Minibinder mutants against a Desulfurococcaceae nucleotidyltransferase domain-containing protein

Target sequence: MLSRNFGKWLSRKLYVLKNWYNIASDVASILKKTIPNIEVYVFGSVIENKVSGASDVDILVVIPEDYDEFKTYLVLSKTLEDELGSTAYIIDLHVIHKSRLTMPPYKWWLKKSRRIL

Starting binder: MSPAQRAIIENVARELGVSVDTVIDFIKGLLPPDGSMPLRETLAYLERLEAELPPGLSDDEYDRLMNAKVKAARERIAAQ

Predicted structure:
């Protein structure tokens, strides 16, 4: 039998996905304090209004060339977990250098994206 | 759908200002993303996953573990 905790989990998850713009704005504010001169985009199902229970908030972060993509991904992921708690689990973070924006798959993702920062 | 399950769904819909059908569609997308699993079967699966969780979890702990359980279950279903 499902508990009250299930209902609360469901409400939090659906709330984040319905309010993806405000969530992404908070994420961008957090991340820019950690890494300078970043660009932030949202793409995927939330932009296309195709949100289901399997959906994430897909966030693309463009970082300066002097930062390592994987090490920065780890730092930013930890920062989001610390700041947002379980909400960070609904965010699918992608960290790249600007030169990769013209390459698949990012080139295709940007066609239906919204720039946040 | 049991009366207890319906009460949970109706409460979520009320809290978020969305229709009951919206919440049902969201639930149906938790496992196979295409919603192909019937609602009754989806809810039964989620009950089994929740039953595997330890008691006394905080909201954050519950969400982390339940999200992980659902993701793993989705992967298992996709592999079949």
């Amino acid at each position: 039998m499902l508990s009250r905790n299930f209902g609360k989990w469901l409400s939090r998850k659906l709330y984040v996905l319905k309010n993806w713009y405000n969530i992404a704005s908070d994420v961008a504010s957090i991340l820019k304090k950690t890494i300078p001169n970043i660009e932030v985009y949202v793409f995927g199902s939330v932009i296309e209004n195709k949100v289901s229970g399997a959906s994430d908030v897909d966030i693309l972060v463009v970082i300066p060339e002097d930062y390592d993509e994987f090490k920065t991904y780890l730092v930013l992921s930890k920062t989001l977990e610390d700041e947002l708690g379980s909400t960070a689990y609904i965010i699918d973070l992608h960290v790249i250098h600007k030169s990769r924006l013209t390459m698949p798959p990012y080139k295709w993702w940007l066609k239906k994206s919204r720039r946040i920062l | 759908m049991s009366p207890a399950q319906r009460a949970i769904i109706e409460n979520v819909a009320r809290e978020l200002g969305v229709s009951v059908d919206t919440v049902i569609d969201f639930i149906k997308g938790l496992l196979p993303p295409d919603g192909s699993m019937p609602l009754r079967e989806t809810l039964a699966y989620l009950e089994r996953l929740e039953a595997e969780l330890p008691p006394g979890l905080s909201d954050d702990e519950y969400d982390r573990l339940m999200n992980a359980k659902v993701k793993a279950a989705r992967e298992r279903i996709a592999a079949q």

All structures and binding effects here are computed, and confirming them would take experiments.

1. E15R replaces a glutamate in binder helix 1 that hydrogen bonds to target S11. The mutation is predicted to be harmless. The arginine finds no lasting partner, which suggests that the original bond contributes little. The starting design remains the parent, the best design so far.

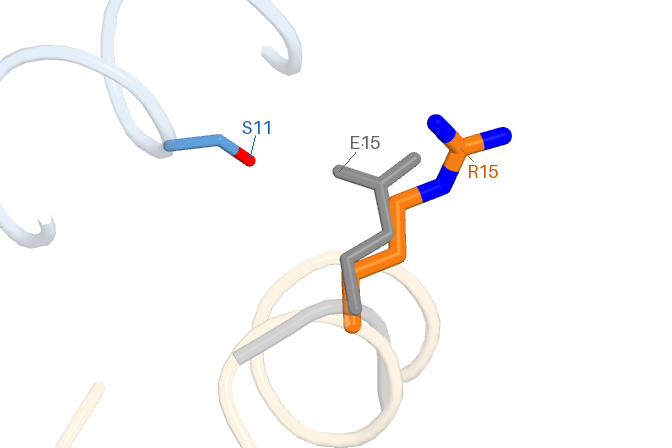
E15R beside target S11, with the old side chain in gray, the new one in orange and the target in blue. Throughout, dashed lines are the polar contacts of just the one model drawn; the text counts only contacts that most of the models share.

2. P33S, in a binder loop, and R74H, in helix 4, change two residues that rest against target A54. Predicted affinity is about the same, and the parent stays. H74 keeps the A54 contact, while S33 only grazes target S52. This edge of the interface seems tolerant.

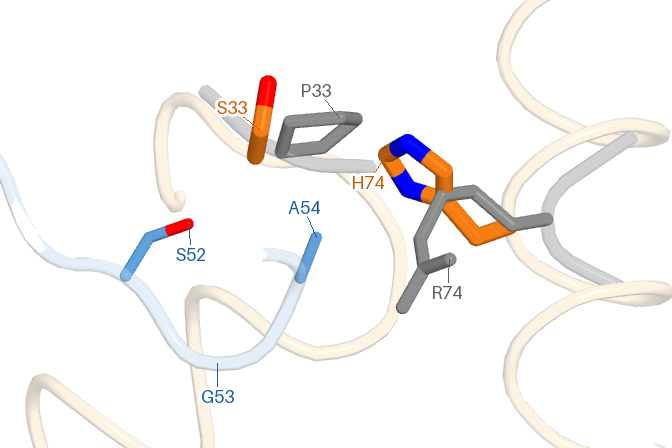
P33S and R74H near target S52, G53 and A54.

3. G29S and L30I alter helix 2, where G29 makes a backbone hydrogen bond with target A54 and L30 touches target W9, K13 and G53. The mutant comes out level in the prediction and is not kept. S29 retains the A54 bond and adds one to the target G53 backbone, while I30 loses K13. The gain and loss may cancel.

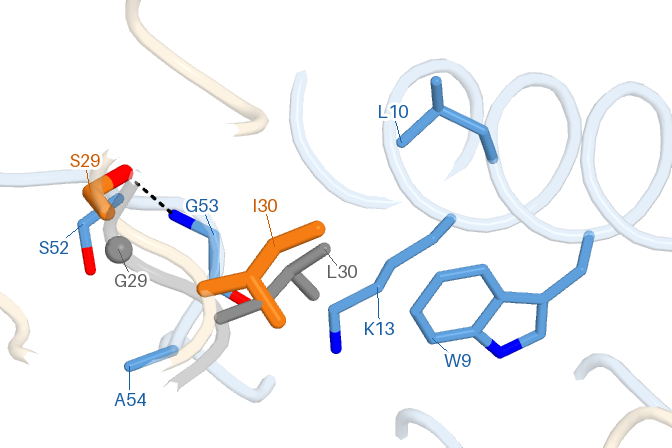
G29S and L30I with target W9, K13, G53 and A54.

4. L16W, R64D and N67D come together. In the parent, L16 in helix 1 lies against target L14 and Y15, while in helix 4, R64 brushes target G85 and N67 hydrogen bonds to target W9. The set is expected to reduce affinity greatly and is dropped. W16 adds contact with target S11 and D67 forms a salt bridge with target K13, but the binder loses contacts at target K18 and A54. Added bulk or charge may disturb its seating.

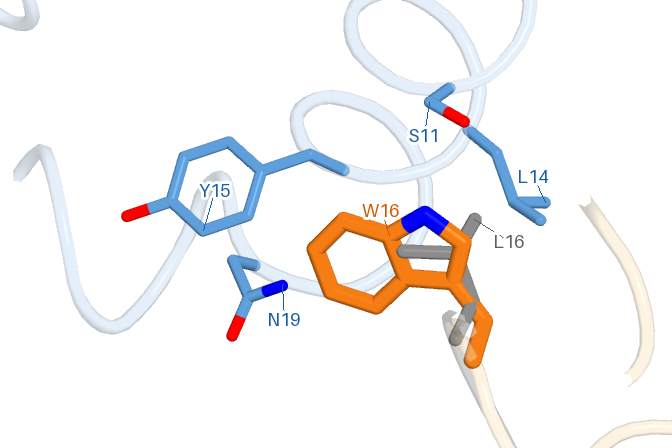
L16W near target S11, L14 and Y15, with the old binder overlaid on the new pose.

5. N67T changes only the asparagine bonded to target W9. It is predicted to stabilize the complex and becomes the parent. Threonine keeps the same bond, so the contacts do not explain the gain. A compact, uncharged side chain may simply fit well beside the indole ring.

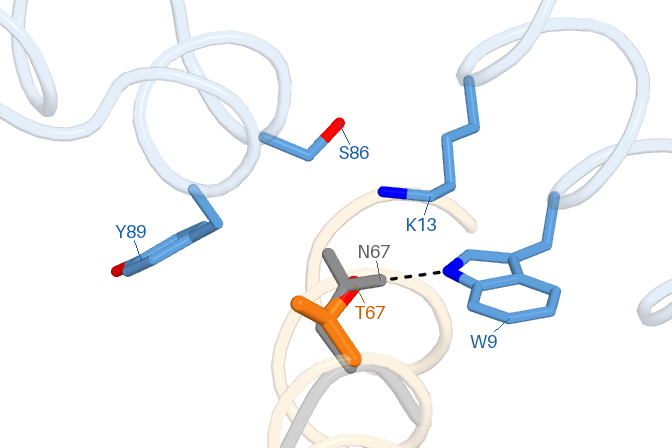
N67T with target W9, K13, S86 and Y89.

6. Y62L and R74K both fall in helix 4. Y62 contacts target N5, F6 and W9 and hydrogen bonds to the F6 backbone, while R74 touches target A54. Predicted affinity is much lower, and the parent stands. L62 reaches only N5, and K74 merely skims target D56. Since position 74 tolerated histidine, losing the tyrosine's ring and hydroxyl is the likelier cause.

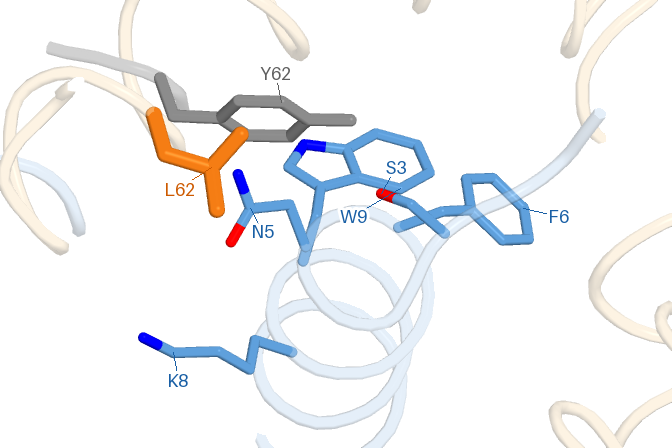
Y62L beside target N5, F6 and W9.

7. Q5V, E50D and T67D replace a helix 1 glutamine with no stable contact, a helix 3 glutamate that touches target L2 and hydrogen bonds to target S3, and the threonine bonded to target W9. The mutant comes out far behind in the prediction and is discarded. V5 reaches L2, while the shorter D50 keeps the S3 bonds but loses its packing. D67 again pairs with target K13, as in mutant 4, so that salt bridge apparently cannot offset the costs.

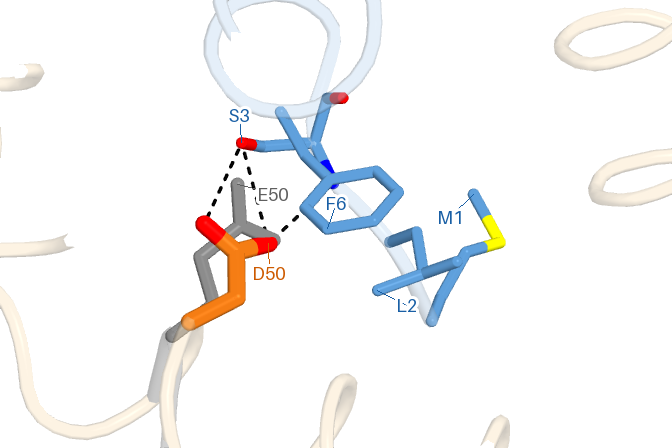
E50D near target L2, S3 and F6, with the old binder overlaid on the new pose.

8. F26G, E47W and Y62L are combined. F26 in helix 2 nestles among target L10, K13, L14, L17, S52 and G53, E47 in helix 3 touches target M1 and L2, and Y62 covers target N5, F6 and W9. The combination is predicted to be very harmful and is set aside. The binder shifts, with G26 hardly touching the target, W47 holding M1 but not L2, and L62 losing F6. Removing both aromatic anchors probably leaves the hydrophobic surface poorly covered.

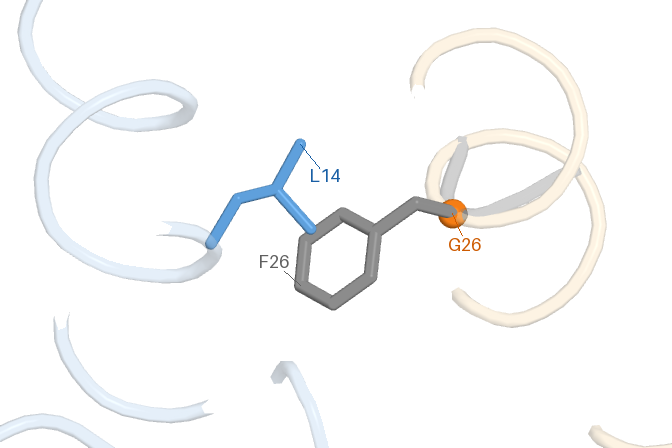
F26G beside target L14, with the old binder overlaid on the new pose.

9. G29A and E50K change the glycine bonded to the target A54 backbone and the glutamate bonded to target S3. They are predicted to destabilize the complex, so the parent stays. A29 keeps its bond and touches target S52. K50 still touches S3 but loses the hydrogen bonds, plausibly because lysine cannot accept them as a carboxylate does.

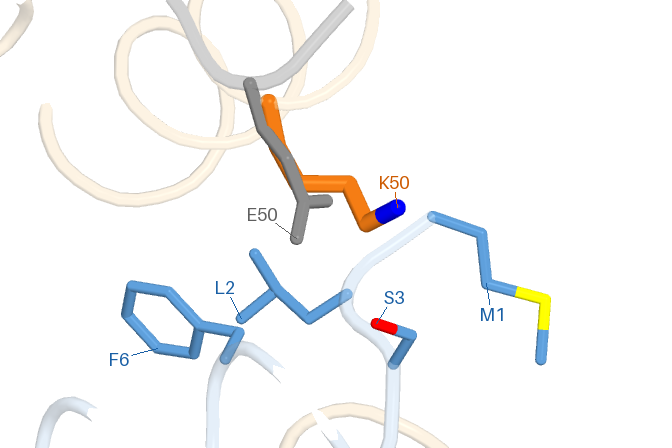
E50K with target M1, L2, S3 and F6.

10. G29S returns, paired with L46W in helix 3. G29 bonds to target A54, and L46 sits against target F6. Predicted affinity is lower, and neither mutation is kept. W46 touches target F6 and W9, but binder M66 loses F6, and the backbone bonds from binder residues 26 and 29 to target G53 and A54 disappear. As S29 was tolerated earlier, crowding by the tryptophan is the likelier explanation.

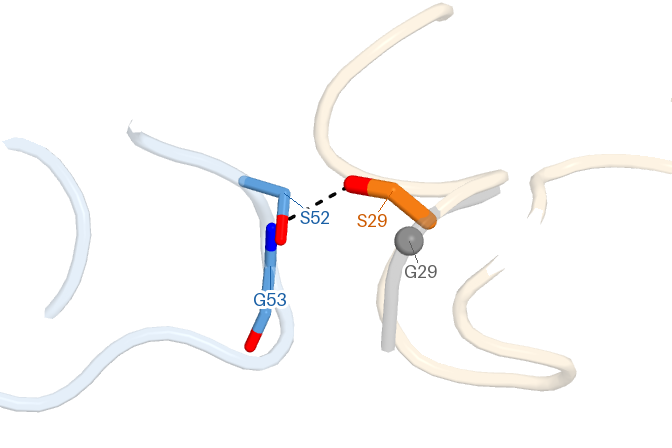
G29S beside target S52 and G53.

11. E15N, E50L and K71S replace the glutamates bonded to target S11 and S3, plus a helix 4 lysine that grazes target D56 and Y89. The mutant comes out behind in the prediction, leaving the parent in place. N15 and S71 make no lasting contacts, while L50 lies against target L2 and F6. Since the S11 bond seemed dispensable, losing the S3 bonds may matter more.

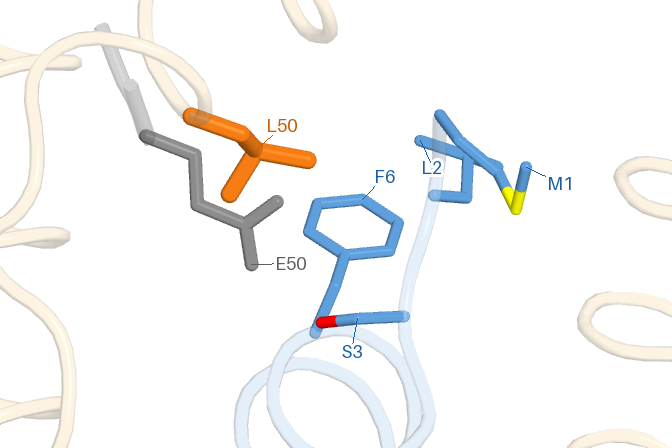
E50L with target L2, S3 and F6.

12. L16Q and M66F change the leucine against target S11, L14 and Y15 and the helix 4 methionine against target F6 and W9. The pair is expected to enhance affinity and becomes the parent. Q16 still touches L14 and Y15 and adds hydrogen bonds to the S11 side chain and backbone, with a backbone bond to target K18. F66 sets a ring against the same two aromatics. Either mutation could account for the gain.

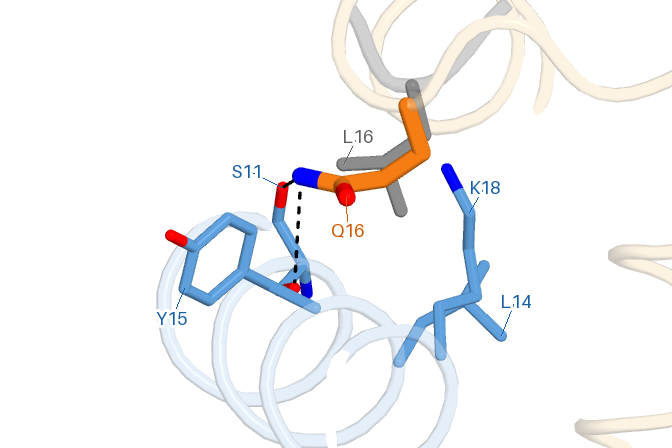
L16Q with target S11, L14, Y15 and K18.

13. V12F enlarges a helix 1 residue that fits against target G7, L10 and S11. It is predicted to be harmful and is dropped. F12 trades G7 for target L14, and binder Q16 loses its S11 bonds and its contact with target Y15. The ring seems too bulky where the helices pass closely.

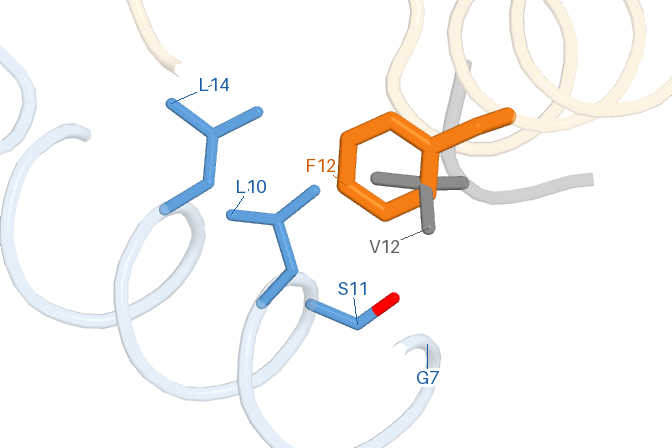
V12F among target G7, L10, S11 and L14.

14. G29S, P32L and D60P replace the glycine bonded to target A54, a loop proline with no stable contact, and a helix 4 aspartate that brushes target G85, S86 and Y89. Predicted affinity is higher, and this mutant becomes the parent. S29 keeps the A54 bond and adds one to the target G53 backbone, while L32 and P60 contribute little contact. S29 brought no net gain in earlier mutants, so the other two may help by shaping the binder's backbone.

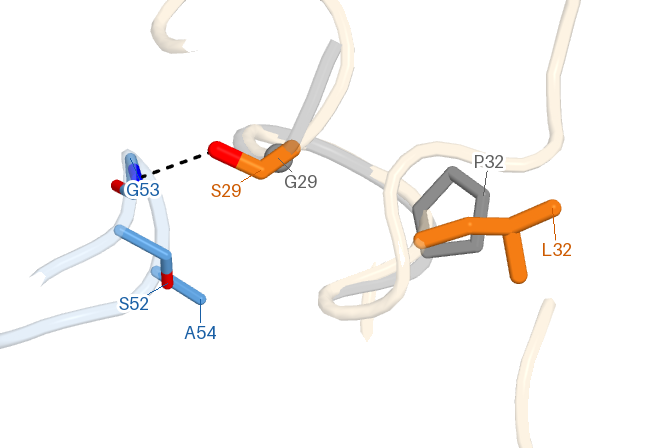
G29S and P32L near target S52, G53 and A54.

15. P33E changes the loop proline resting on target A54. Predicted affinity is essentially unchanged, and the parent is retained. E33 makes the same contact, again suggesting a permissive position.

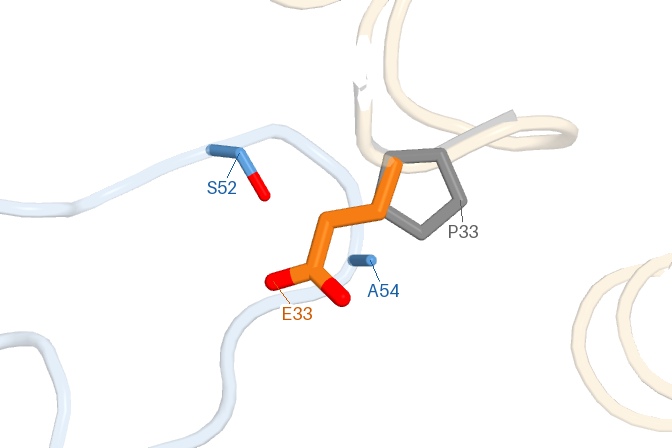
P33E beside target S52 and A54.

16. I8Y, Q16E and R64D alter a helix 1 isoleucine against target L2 and F6, the glutamine bonded to target S11, and the arginine now touching target Y89. The set is predicted to destabilize the complex severely and is not kept. Y8 bonds to the backbone of target L2 and S3 but leaves F6, and D64 still touches Y89. E16 gains a salt bridge with target K18 but loses both S11 bonds, perhaps because it lacks glutamine's amide donor. No single mutation can be assigned the blame.

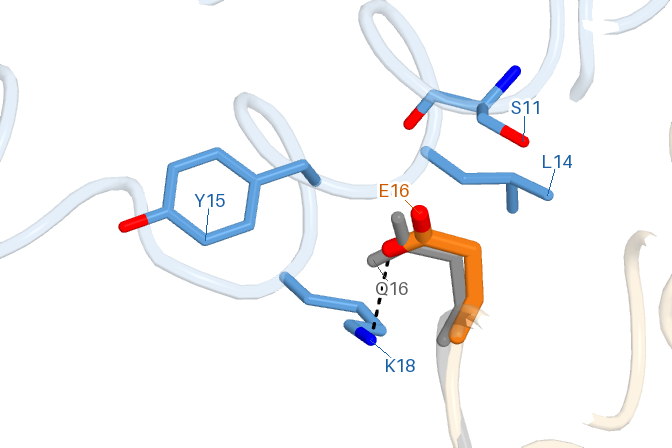
Q16E with target S11, L14, Y15 and K18.

The best design is mutant 14, which carries L16Q, G29S, P32L, D60P, M66F and N67T and comes out far ahead of the start in the prediction.

Final binder: MSPAQRAIIENVAREQGVSVDTVIDFIKSLLLPDGSMPLRETLAYLERLEAELPPGLSDPEYDRLFTAKVKAARERIAAQ

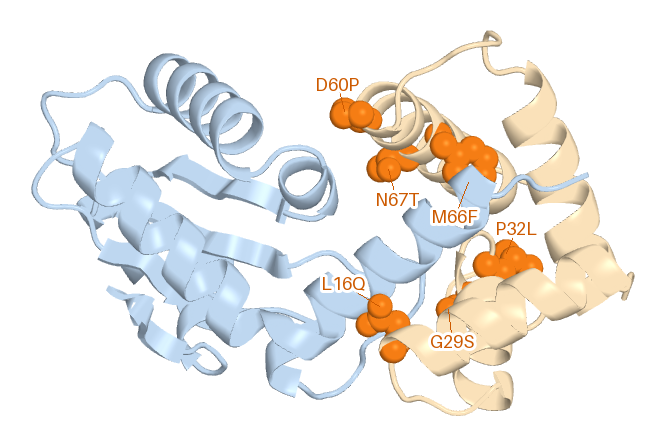
The final complex, with the target in pale blue, the binder in pale orange and the mutated side chains as orange spheres.

The predictions favor a binder that covers target F6, W9, L10 and L14 with well-fitted hydrophobic side chains: aromatics at binder positions 26, 62 and 66, a small valine at 12, and moderate aliphatic residues at 8, 30 and 46. Around this core they favor glutamine at 16 for target S11, glutamate at 50 for target S3, threonine at 67 for target W9, and a backbone bond from position 29 to target A54. Binder D59, D63 and K71 pair with target K8, R12 and D56, although their value was not tested separately. Binder positions 15, 33 and 74 appear tolerant.

The predictions argue against a bulky ring at binder position 12. With less certainty, because these mutations came in groups, they also disfavor tryptophan at 16 or 46, loss of the rings at 26 or 62, replacement of E50, and new acidic residues at 16, 64 or 67, even where a salt bridge forms.